# Editing a nanobody against a Fic-like C-terminal domain protein

The target was the Filamentation induced by cAMP protein Fic-like C-terminal domain-containing protein from Eubacteriales.

Target sequence, possibly one domain of the protein: MLSQIDKSLDDISIQVSESDAYISEAIKKLLEVMEYDIPYTSKILMEKLGLKSKEGFRRNYLRPAIDMNLICMTIPDKPNSRNQRYVKV

Starting nanobody, numbered sequentially along the chain: QVQLQESGGGLVQPGGSLRLSCAASGFTSEIVFMRWYRQAPGEEREFVAFILISNDRTNYADSVKGRFTISRDNGKNTLYLQMNSLKPEDTAVYFCVAVTEDGVRSWGQGTQVTVSS

Predicted structure:
Amino acid sequence: MLSQIDKSLDDISIQVSESDAYISEAIKKLLEVMEYDIPYTSKILMEKLGLKSKEGFRRNYLRPAIDMNLICMTIPDKPNSRNQRYVKV
Amino acid sequence: QVQLQESGGGLVQPGGSLRLSCAASGFTSEIVFMRWYRQAPGEEREFVAFILISNDRTNYADSVKGRFTISRDNGKNTLYLQMNSLKPEDTAVYFCVAVTEDGVRSWGQGTQVTVSS
Repeated sequence: MLSQIDKSLDDISIQVSESDAYISEAIKKLLEVMEYDIPYTSKILMEKLGLKSKEGFRRNYLRPAIDMNLICMTIPDKPNSRNQRYVKV
Repeated sequence: QVQLQESGGGLVQPGGSLRLSCAASGFTSEIVFMRWYRQAPGEEREFVAFILISNDRTNYADSVKGRFTISRDNGKNTLYLQMNSLKPEDTAVYFCVAVTEDGVRSWGQGTQVTVSS
């Protein structure tokens, strides 16, 4: 599977499926408000995205972007740390 | 305050290799991640490579994947960039960047890499 994914990465950018369209758009908006080299809090990212629900932000933006390795936690061993920040990779 | 000093740049032929070093000093225990950037004359600064200090997770710009490797010396405050299969378009000043927990960014002075016959 990874070798097939690697071979079709250009095709993946062309073949974004409708079933994943919402998550892909959410991830795009998240990445658009993030600058490299700036660790962001959840609060600041939610403000930039105009979101009120912390659970909705985590489920639809944060978790998918982390799972796709597009952003990462600065303190991955303490996911709920109040000092947690997120960086664009 | 973190201070950074790059070294290892120079003139190399296409297809050659260089290893850049970035020595960090000062309050280095607060660093959460480090990056290499590069800037060619008249161009904007370009991301090259990223490393997360806590677990050494890395990421690279597509233009250098498979050719460059970011790493750091365990127990030392030195960041490396191994650059293989160098091309003329890799010619640039290479900068090391460290970012601390509170978002403070520290830049090195840069080291020149020139890939030319």

All structures and binding outcomes described here were predicted by computation rather than measured.

## 1. R35N and T100K

The first variant combined R35N in CDR1 with T100K in CDR3, and the modelled interface deteriorated sharply. Binder R35 had formed a salt bridge with target D37, hydrogen-bonded to the backbone of target K88 and rested against target Y36, whereas binder T100 only grazed target P39. The variant could not be placed reliably on the target. Asparagine lacks both the charge and the reach of arginine, making R35N the likelier cause. The starting design remained the current lead.

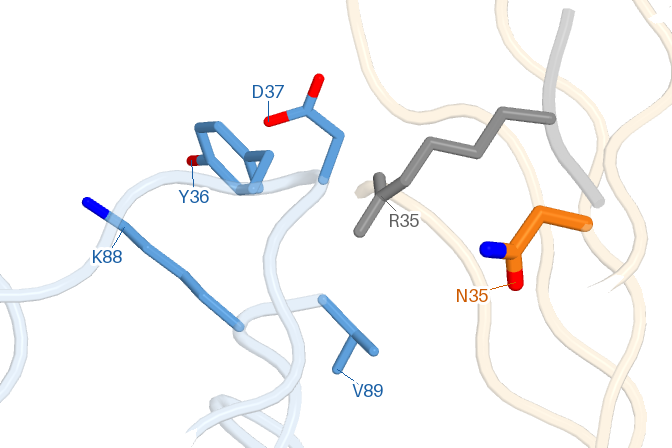
R35N is shown with the old side chain in gray, the new one in orange, and target Y36, D37, K88 and V89 in blue. Here and below, any dashes link polar atoms that lie close in one sampled model; a bond that most other predictions lack is treated as absent in the text.

## 2. F33L and R57K

Together, F33L in CDR1 and R57K in CDR2 were predicted to be strongly deleterious. Binder F33 had lain against target D37 and V87, and binder R57 had hydrogen-bonded to target N69. Both edits look conservative, yet no dependable complex emerged. Leucine lacks a flat aromatic face and lysine offers fewer hydrogen-bonding directions than arginine, so either could have been responsible.

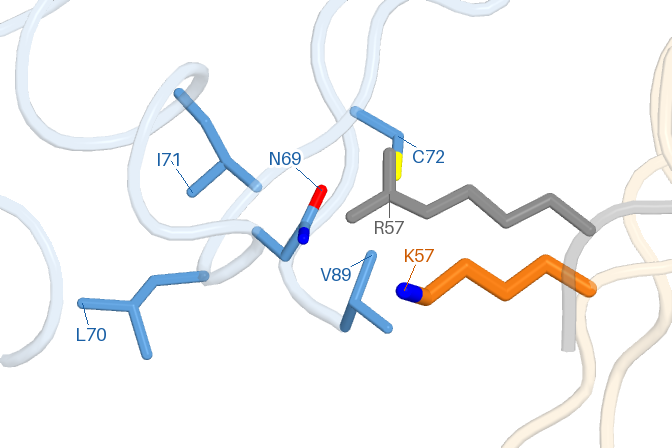
R57K is shown with target N69, C72 and V89.

## 3. F33Y and N59Q

With F33Y and N59Q, the modelled interface deteriorated greatly. Binder N59, in CDR2, had touched target V89 and hydrogen-bonded to its backbone, a geometry that the longer glutamine may have upset. Tyrosine at binder position 33 also added a hydroxyl to a ring seated against target D37 and V87. The variant's placement was too uncertain to distinguish these explanations.

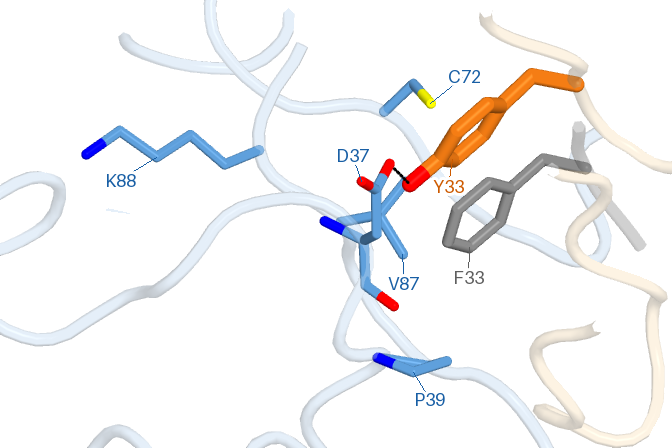
F33Y is shown with target D37, P39 and V87.

## 4. F33V, R35K, L52K and R57W

The combination of F33V, R35K, L52K and R57W was predicted to be very harmful, and it gave no convincing binding mode. The edits removed the binder ring beside target V87, altered the salt-bridge partner of target D37, put a charge where leucine had met target P76, and replaced the arginine bonded to target N69. Retaining a positive charge at binder position 35 was not enough amid so many changes.

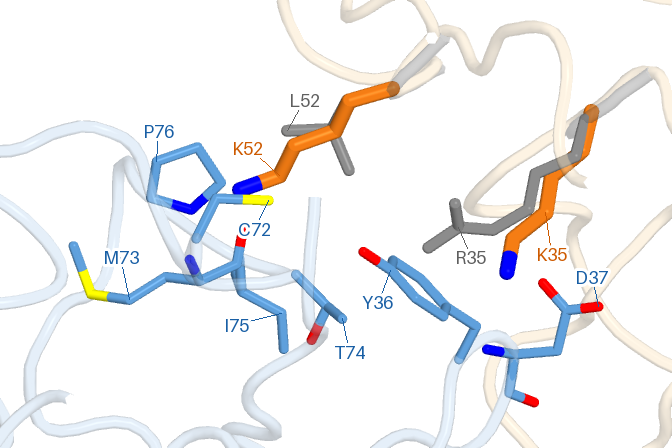
R35K and L52K are overlaid on the earlier pose, with target Y36, D37, T74 and P76.

## 5. R35Y and R105H

Pairing R35Y with R105H made the modelled interface deteriorate severely. Both binder arginines had met target D37, R35 through its salt bridge and R105 through packing. Tyrosine is neutral and histidine mostly so, and the loss of positive charge around this acidic loop residue may explain why no reliable arrangement was found.

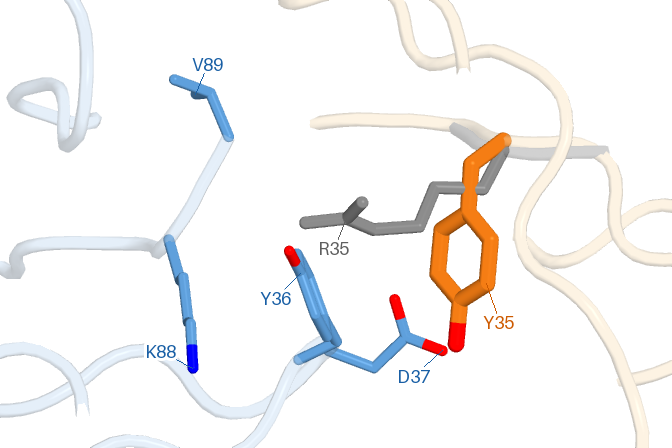
R35Y is overlaid on the earlier pose, with target Y36, D37 and K88.

## 6. V32S, N59Y, E101N and R105L

When V32S, N59Y, E101N and R105L were introduced, the modelled interface improved. Binder Y59 gave up the hydrogen bond to the backbone of target V89 but spread across target N69, C72 and V89, suggesting that a broad ring suited this patch. Binder N101 hydrogen-bonded to the backbone of target N83, whereas glutamate had only brushed target R85. Binder L105 still packed against target D37, so that contact did not require a charge.

There were costs. Binder S32 made less contact with target T74 than valine had, binder R35 no longer leaned on target Y36, and binder R57 lost its hydrogen bond to target N69. No single edit could be credited, and all four were carried forward in the current lead.

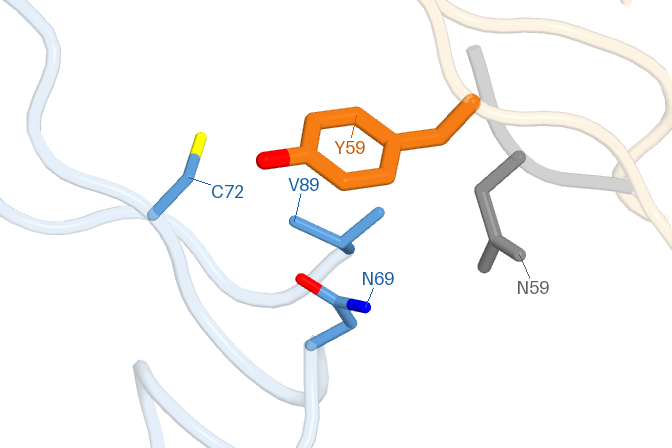
N59Y is shown with target N69, C72 and V89.

## 7. R35H, L52Q, D102L and G103S

A variant bearing R35H, L52Q, D102L and G103S was predicted to be highly deleterious and had no well-defined position on the target. Histidine probably could not reproduce the bonds from binder R35 to target D37 and K88, while glutamine put a polar group where binder L52 had covered target T74 and P76. Binder D102 and G103 had made only glancing contacts, although their edits could also have contributed.

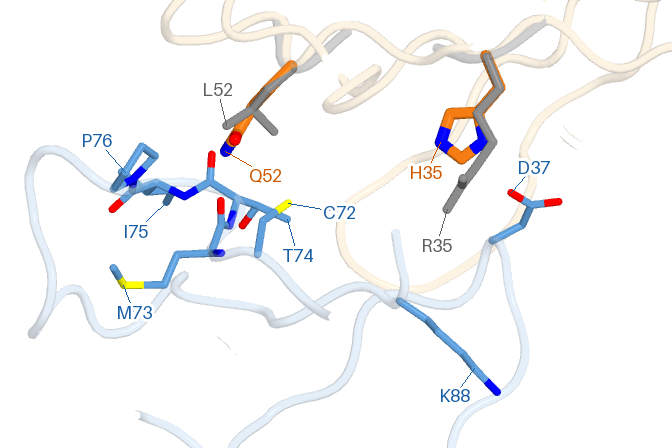
R35H and L52Q are overlaid on the earlier pose, with target D37, T74, P76 and K88.

## 8. S32Q and G103L

The modelled interface deteriorated markedly after S32Q and G103L. Binder S32 had only skimmed target T74, as binder G103 had target P39, so lost contacts hardly explain the absence of a credible complex. The larger side chains may have crowded the interface or changed the shape of their loops.

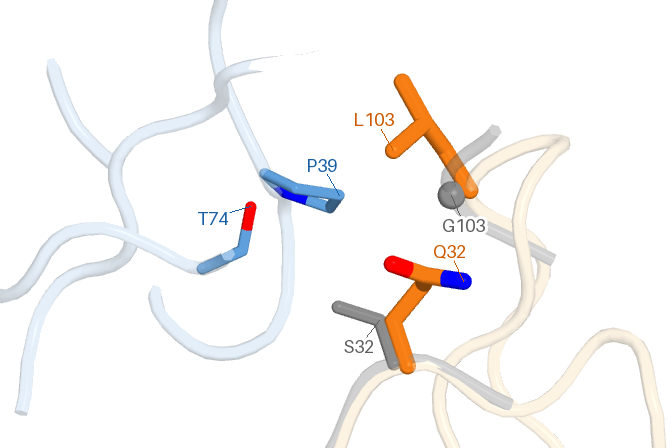
G103L and S32Q are overlaid on the earlier pose, with target P39 and T74.

## 9. Y59N and N101E

Two reversions, Y59N and N101E, were predicted to be very harmful. They removed the ring lying across target N69, C72 and V89 and the side chain bonded to target N83, leaving the binding mode unresolved. Binder S32 and L105 were still present, so the earlier gain apparently depended on binder Y59, N101 or both.

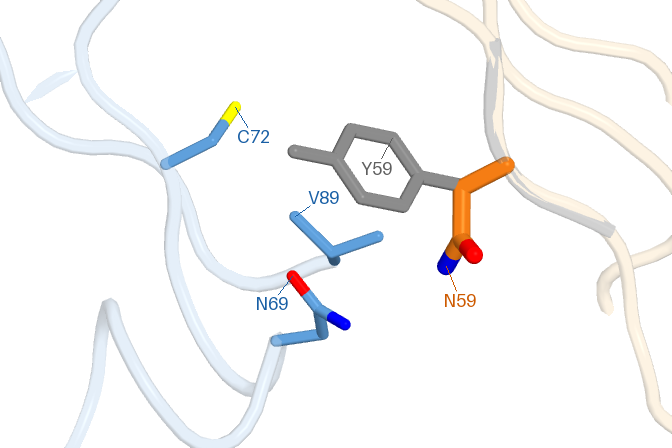
Y59N is overlaid on the earlier pose, with target N69, C72 and V89.

## 10. N55Y and G103P

N55Y in CDR2 and G103P in CDR3 were jointly predicted to be beneficial. Binder N55 had scarcely reached target P76 and D77, but tyrosine lay along target I75, P76 and D77 and hydrogen-bonded to the aspartate. Aromatic rings often pack well against proline, and a hydroxyl can donate a hydrogen bond to a carboxylate. Binder P103 settled against target P39 and may also have stiffened CDR3, while binder R57 gained contact with target P76.

In exchange, binder S54 and N101 lost their hydrogen bonds to the backbone of target T74 and N83, respectively, and binder V99 came away from target D37. This variant became the current lead.

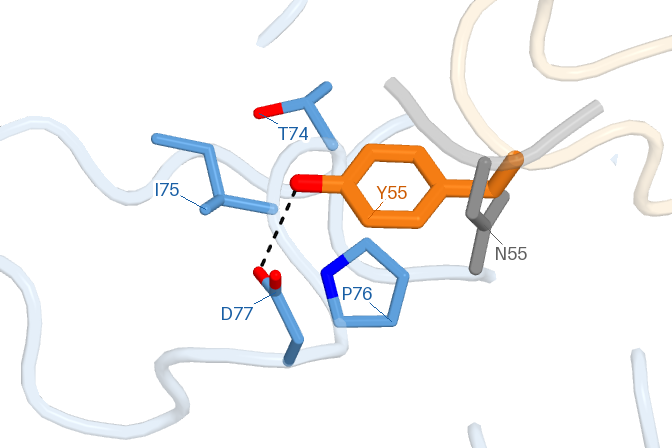
N55Y is shown with target I75, P76 and D77.

## 11. S32T, F50L, Y59V and V97I

With S32T, F50L, Y59V and V97I, the modelled interface deteriorated. The nanobody shifted, its V59 found no lasting partner, and its L50 met target V89 where phenylalanine had covered target C72 and V87. Binder F33 and L52 gained contact with target C72, but the former left target P39 and the latter target T74 and P76.

Binder T32 packed against target T74, binder I97 kept contact with target D37, and binder R57 regained its hydrogen bond to target N69. These contacts apparently did not compensate for removing two aromatic rings.

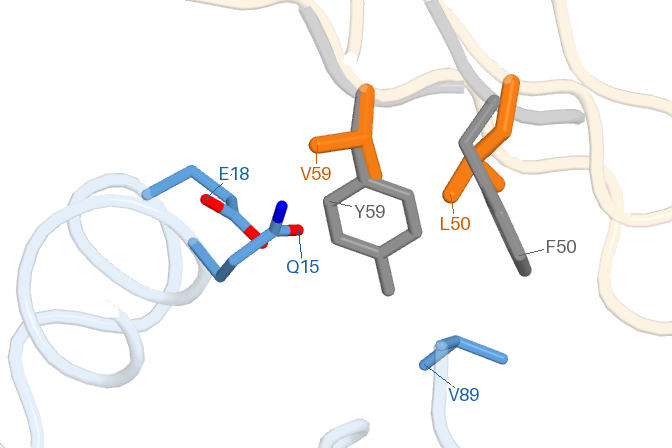
Y59V and F50L are shown with the old binder overlaid on the new pose, alongside target Q15, E18 and V89.

## 12. Y55W and N101K

The pair Y55W and N101K was predicted to be strongly deleterious, with no trustworthy placement of the nanobody. Tryptophan is bulkier than tyrosine and lacks its hydroxyl, so it may have fitted target I75, P76 and D77 poorly. Alternatively, lysine may have been repelled by target R85, which binder N101 had lightly touched.

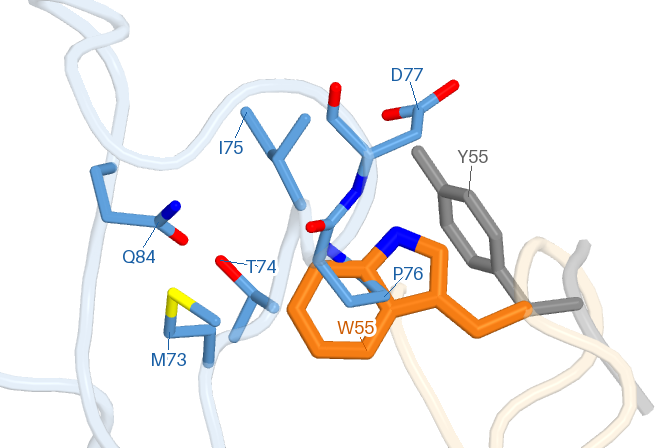
Y55W is overlaid on the earlier pose, with target I75, P76 and D77.

## 13. Y59A and P103E

After Y59A and P103E, the modelled interface deteriorated steeply. Binder E103 kept contact with target P39 and added a salt bridge to target R85. Binder A59, however, only grazed target V89 and left target N69 and C72 behind. The lost tyrosine packing probably outweighed the new charge pair, although giving up the rigid proline may also have mattered.

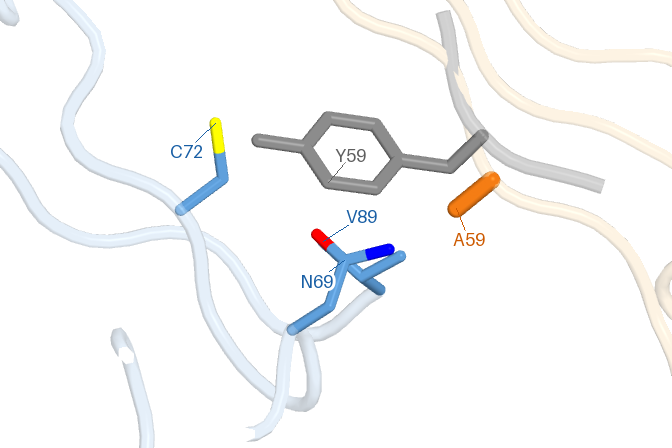
Y59A is shown with target N69, C72 and V89.

## 14. S32V and Y55D

Combining S32V with Y55D was predicted to be harmful. Binder V32 made no consistent contact, and binder D55 kept only a faint touch on target P76, losing the tyrosine's packing and its hydrogen bond to target D77. The two aspartates may also have repelled each other. Binder S54 and N101 recovered their bonds to the target backbone and binder F50 reached target V89, but the variant still fell short of the current lead.

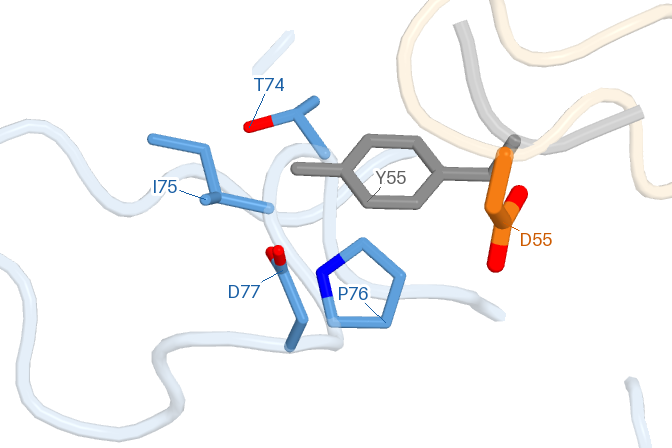
Y55D is shown with target I75, P76 and D77.

## 15. Y55D, D56S, Y59N and P103G

The modelled interface deteriorated drastically with Y55D, D56S, Y59N and P103G, and no clear binding mode remained. Binder D56 had lacked a steady partner, but the other edits removed rings that had met the target around P76, C72 and P39. Weakening all these patches at once was the most plausible cause.

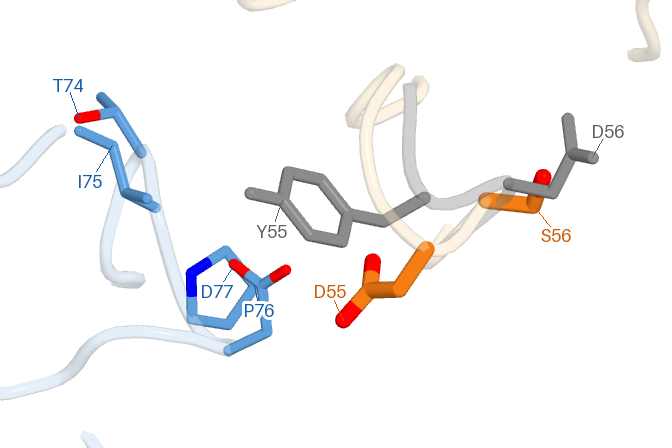
Y55D and D56S are shown with target T74, I75, P76 and D77.

## 16. S32T, F50I, R57V and L105M

As a group, S32T, F50I, R57V and L105M were predicted to be highly deleterious. Binder F50 had covered target C72 and V87, and binder R57 had reached target P76, distances that shorter, branched side chains may not have spanned. The edits beside target T74 and D37 were chemically milder, but without a reliable complex their role stayed uncertain.

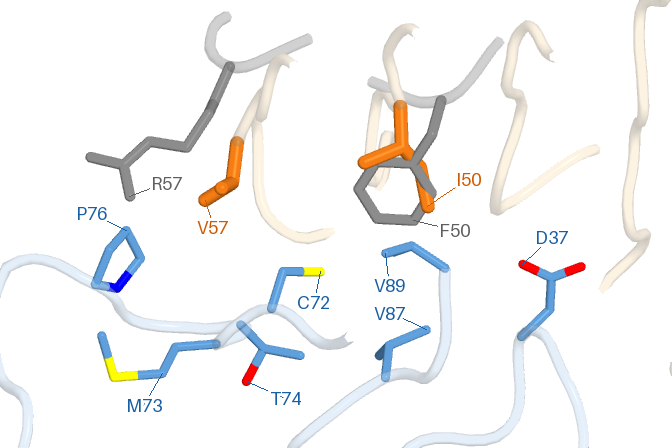
F50I and R57V are shown with target C72, P76 and V87.

## 17. F33W, F50E, Y55R and P103I

Introducing F33W, F50E, Y55R and P103I was predicted to be severely harmful, and the nanobody could not be positioned with confidence. Tryptophan enlarged a ring already fitted against target D37, P39 and V87, while glutamate brought charge to the nonpolar target C72 and V87. Arginine might have paired with target D77 but lacked the tyrosine ring, and isoleucine replaced the proline beside target P39. Any of these could have contributed.

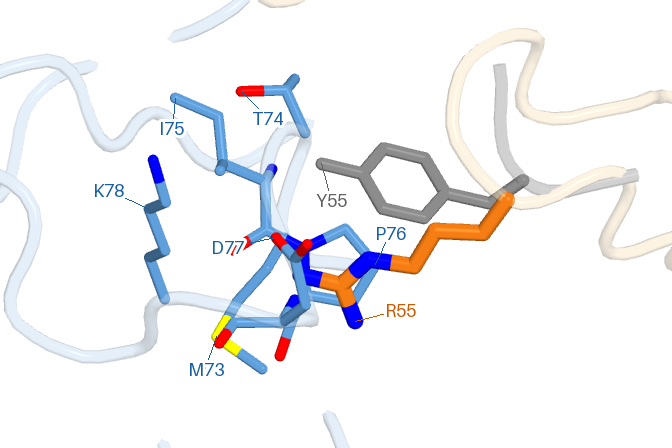
Y55R is overlaid on the earlier pose, with target P76, D77 and K78.

## The resulting design and the target's preferences

The best design was variant 10, which carried V32S, N55Y, N59Y, E101N, G103P and R105L. Its modelled interface improved greatly over the start, although it was predicted with only moderate confidence.

Final sequence: QVQLQESGGGLVQPGGSLRLSCAASGFTSEISFMRWYRQAPGEEREFVAFILISYDRTYYADSVKGRFTISRDNGKNTLYLQMNSLKPEDTAVYFCVAVTNDPVLSWGQGTQVTVSS

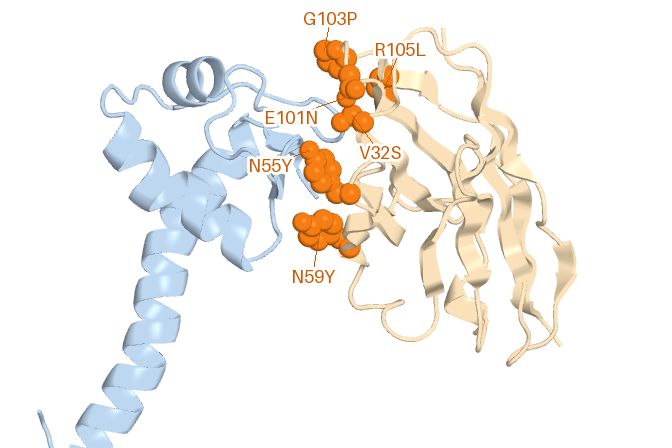
The final complex is shown with the target in pale blue, the binder in pale orange, and side chains that differ from the start as orange spheres.

The predictions favored arginine at binder position 35, linking target D37 and the backbone of target K88. Binder Y37 also hydrogen-bonded to that aspartate, and binder F33, V97 and L105 packed around it. Nearby, the nonpolar binder residues F33, V99 and P103 covered target P39.

Elsewhere, the predictions favored broad aromatic packing, even at the expense of some hydrogen bonds. Binder F50 and Y59, supported by framework F47, covered target N69, C72, V87 and V89. The target loop from T74 to D77 was best served by leucine at binder position 52 and tyrosine at 55, with binder R57 alongside.

The models argued against replacing binder R35, shrinking the interface aromatics, putting charges on nonpolar patches, or assuming that a larger ring would fit. Because every variant combined edits, these preferences were inferences from recurring patterns, best supported for binder R35, Y55 and Y59.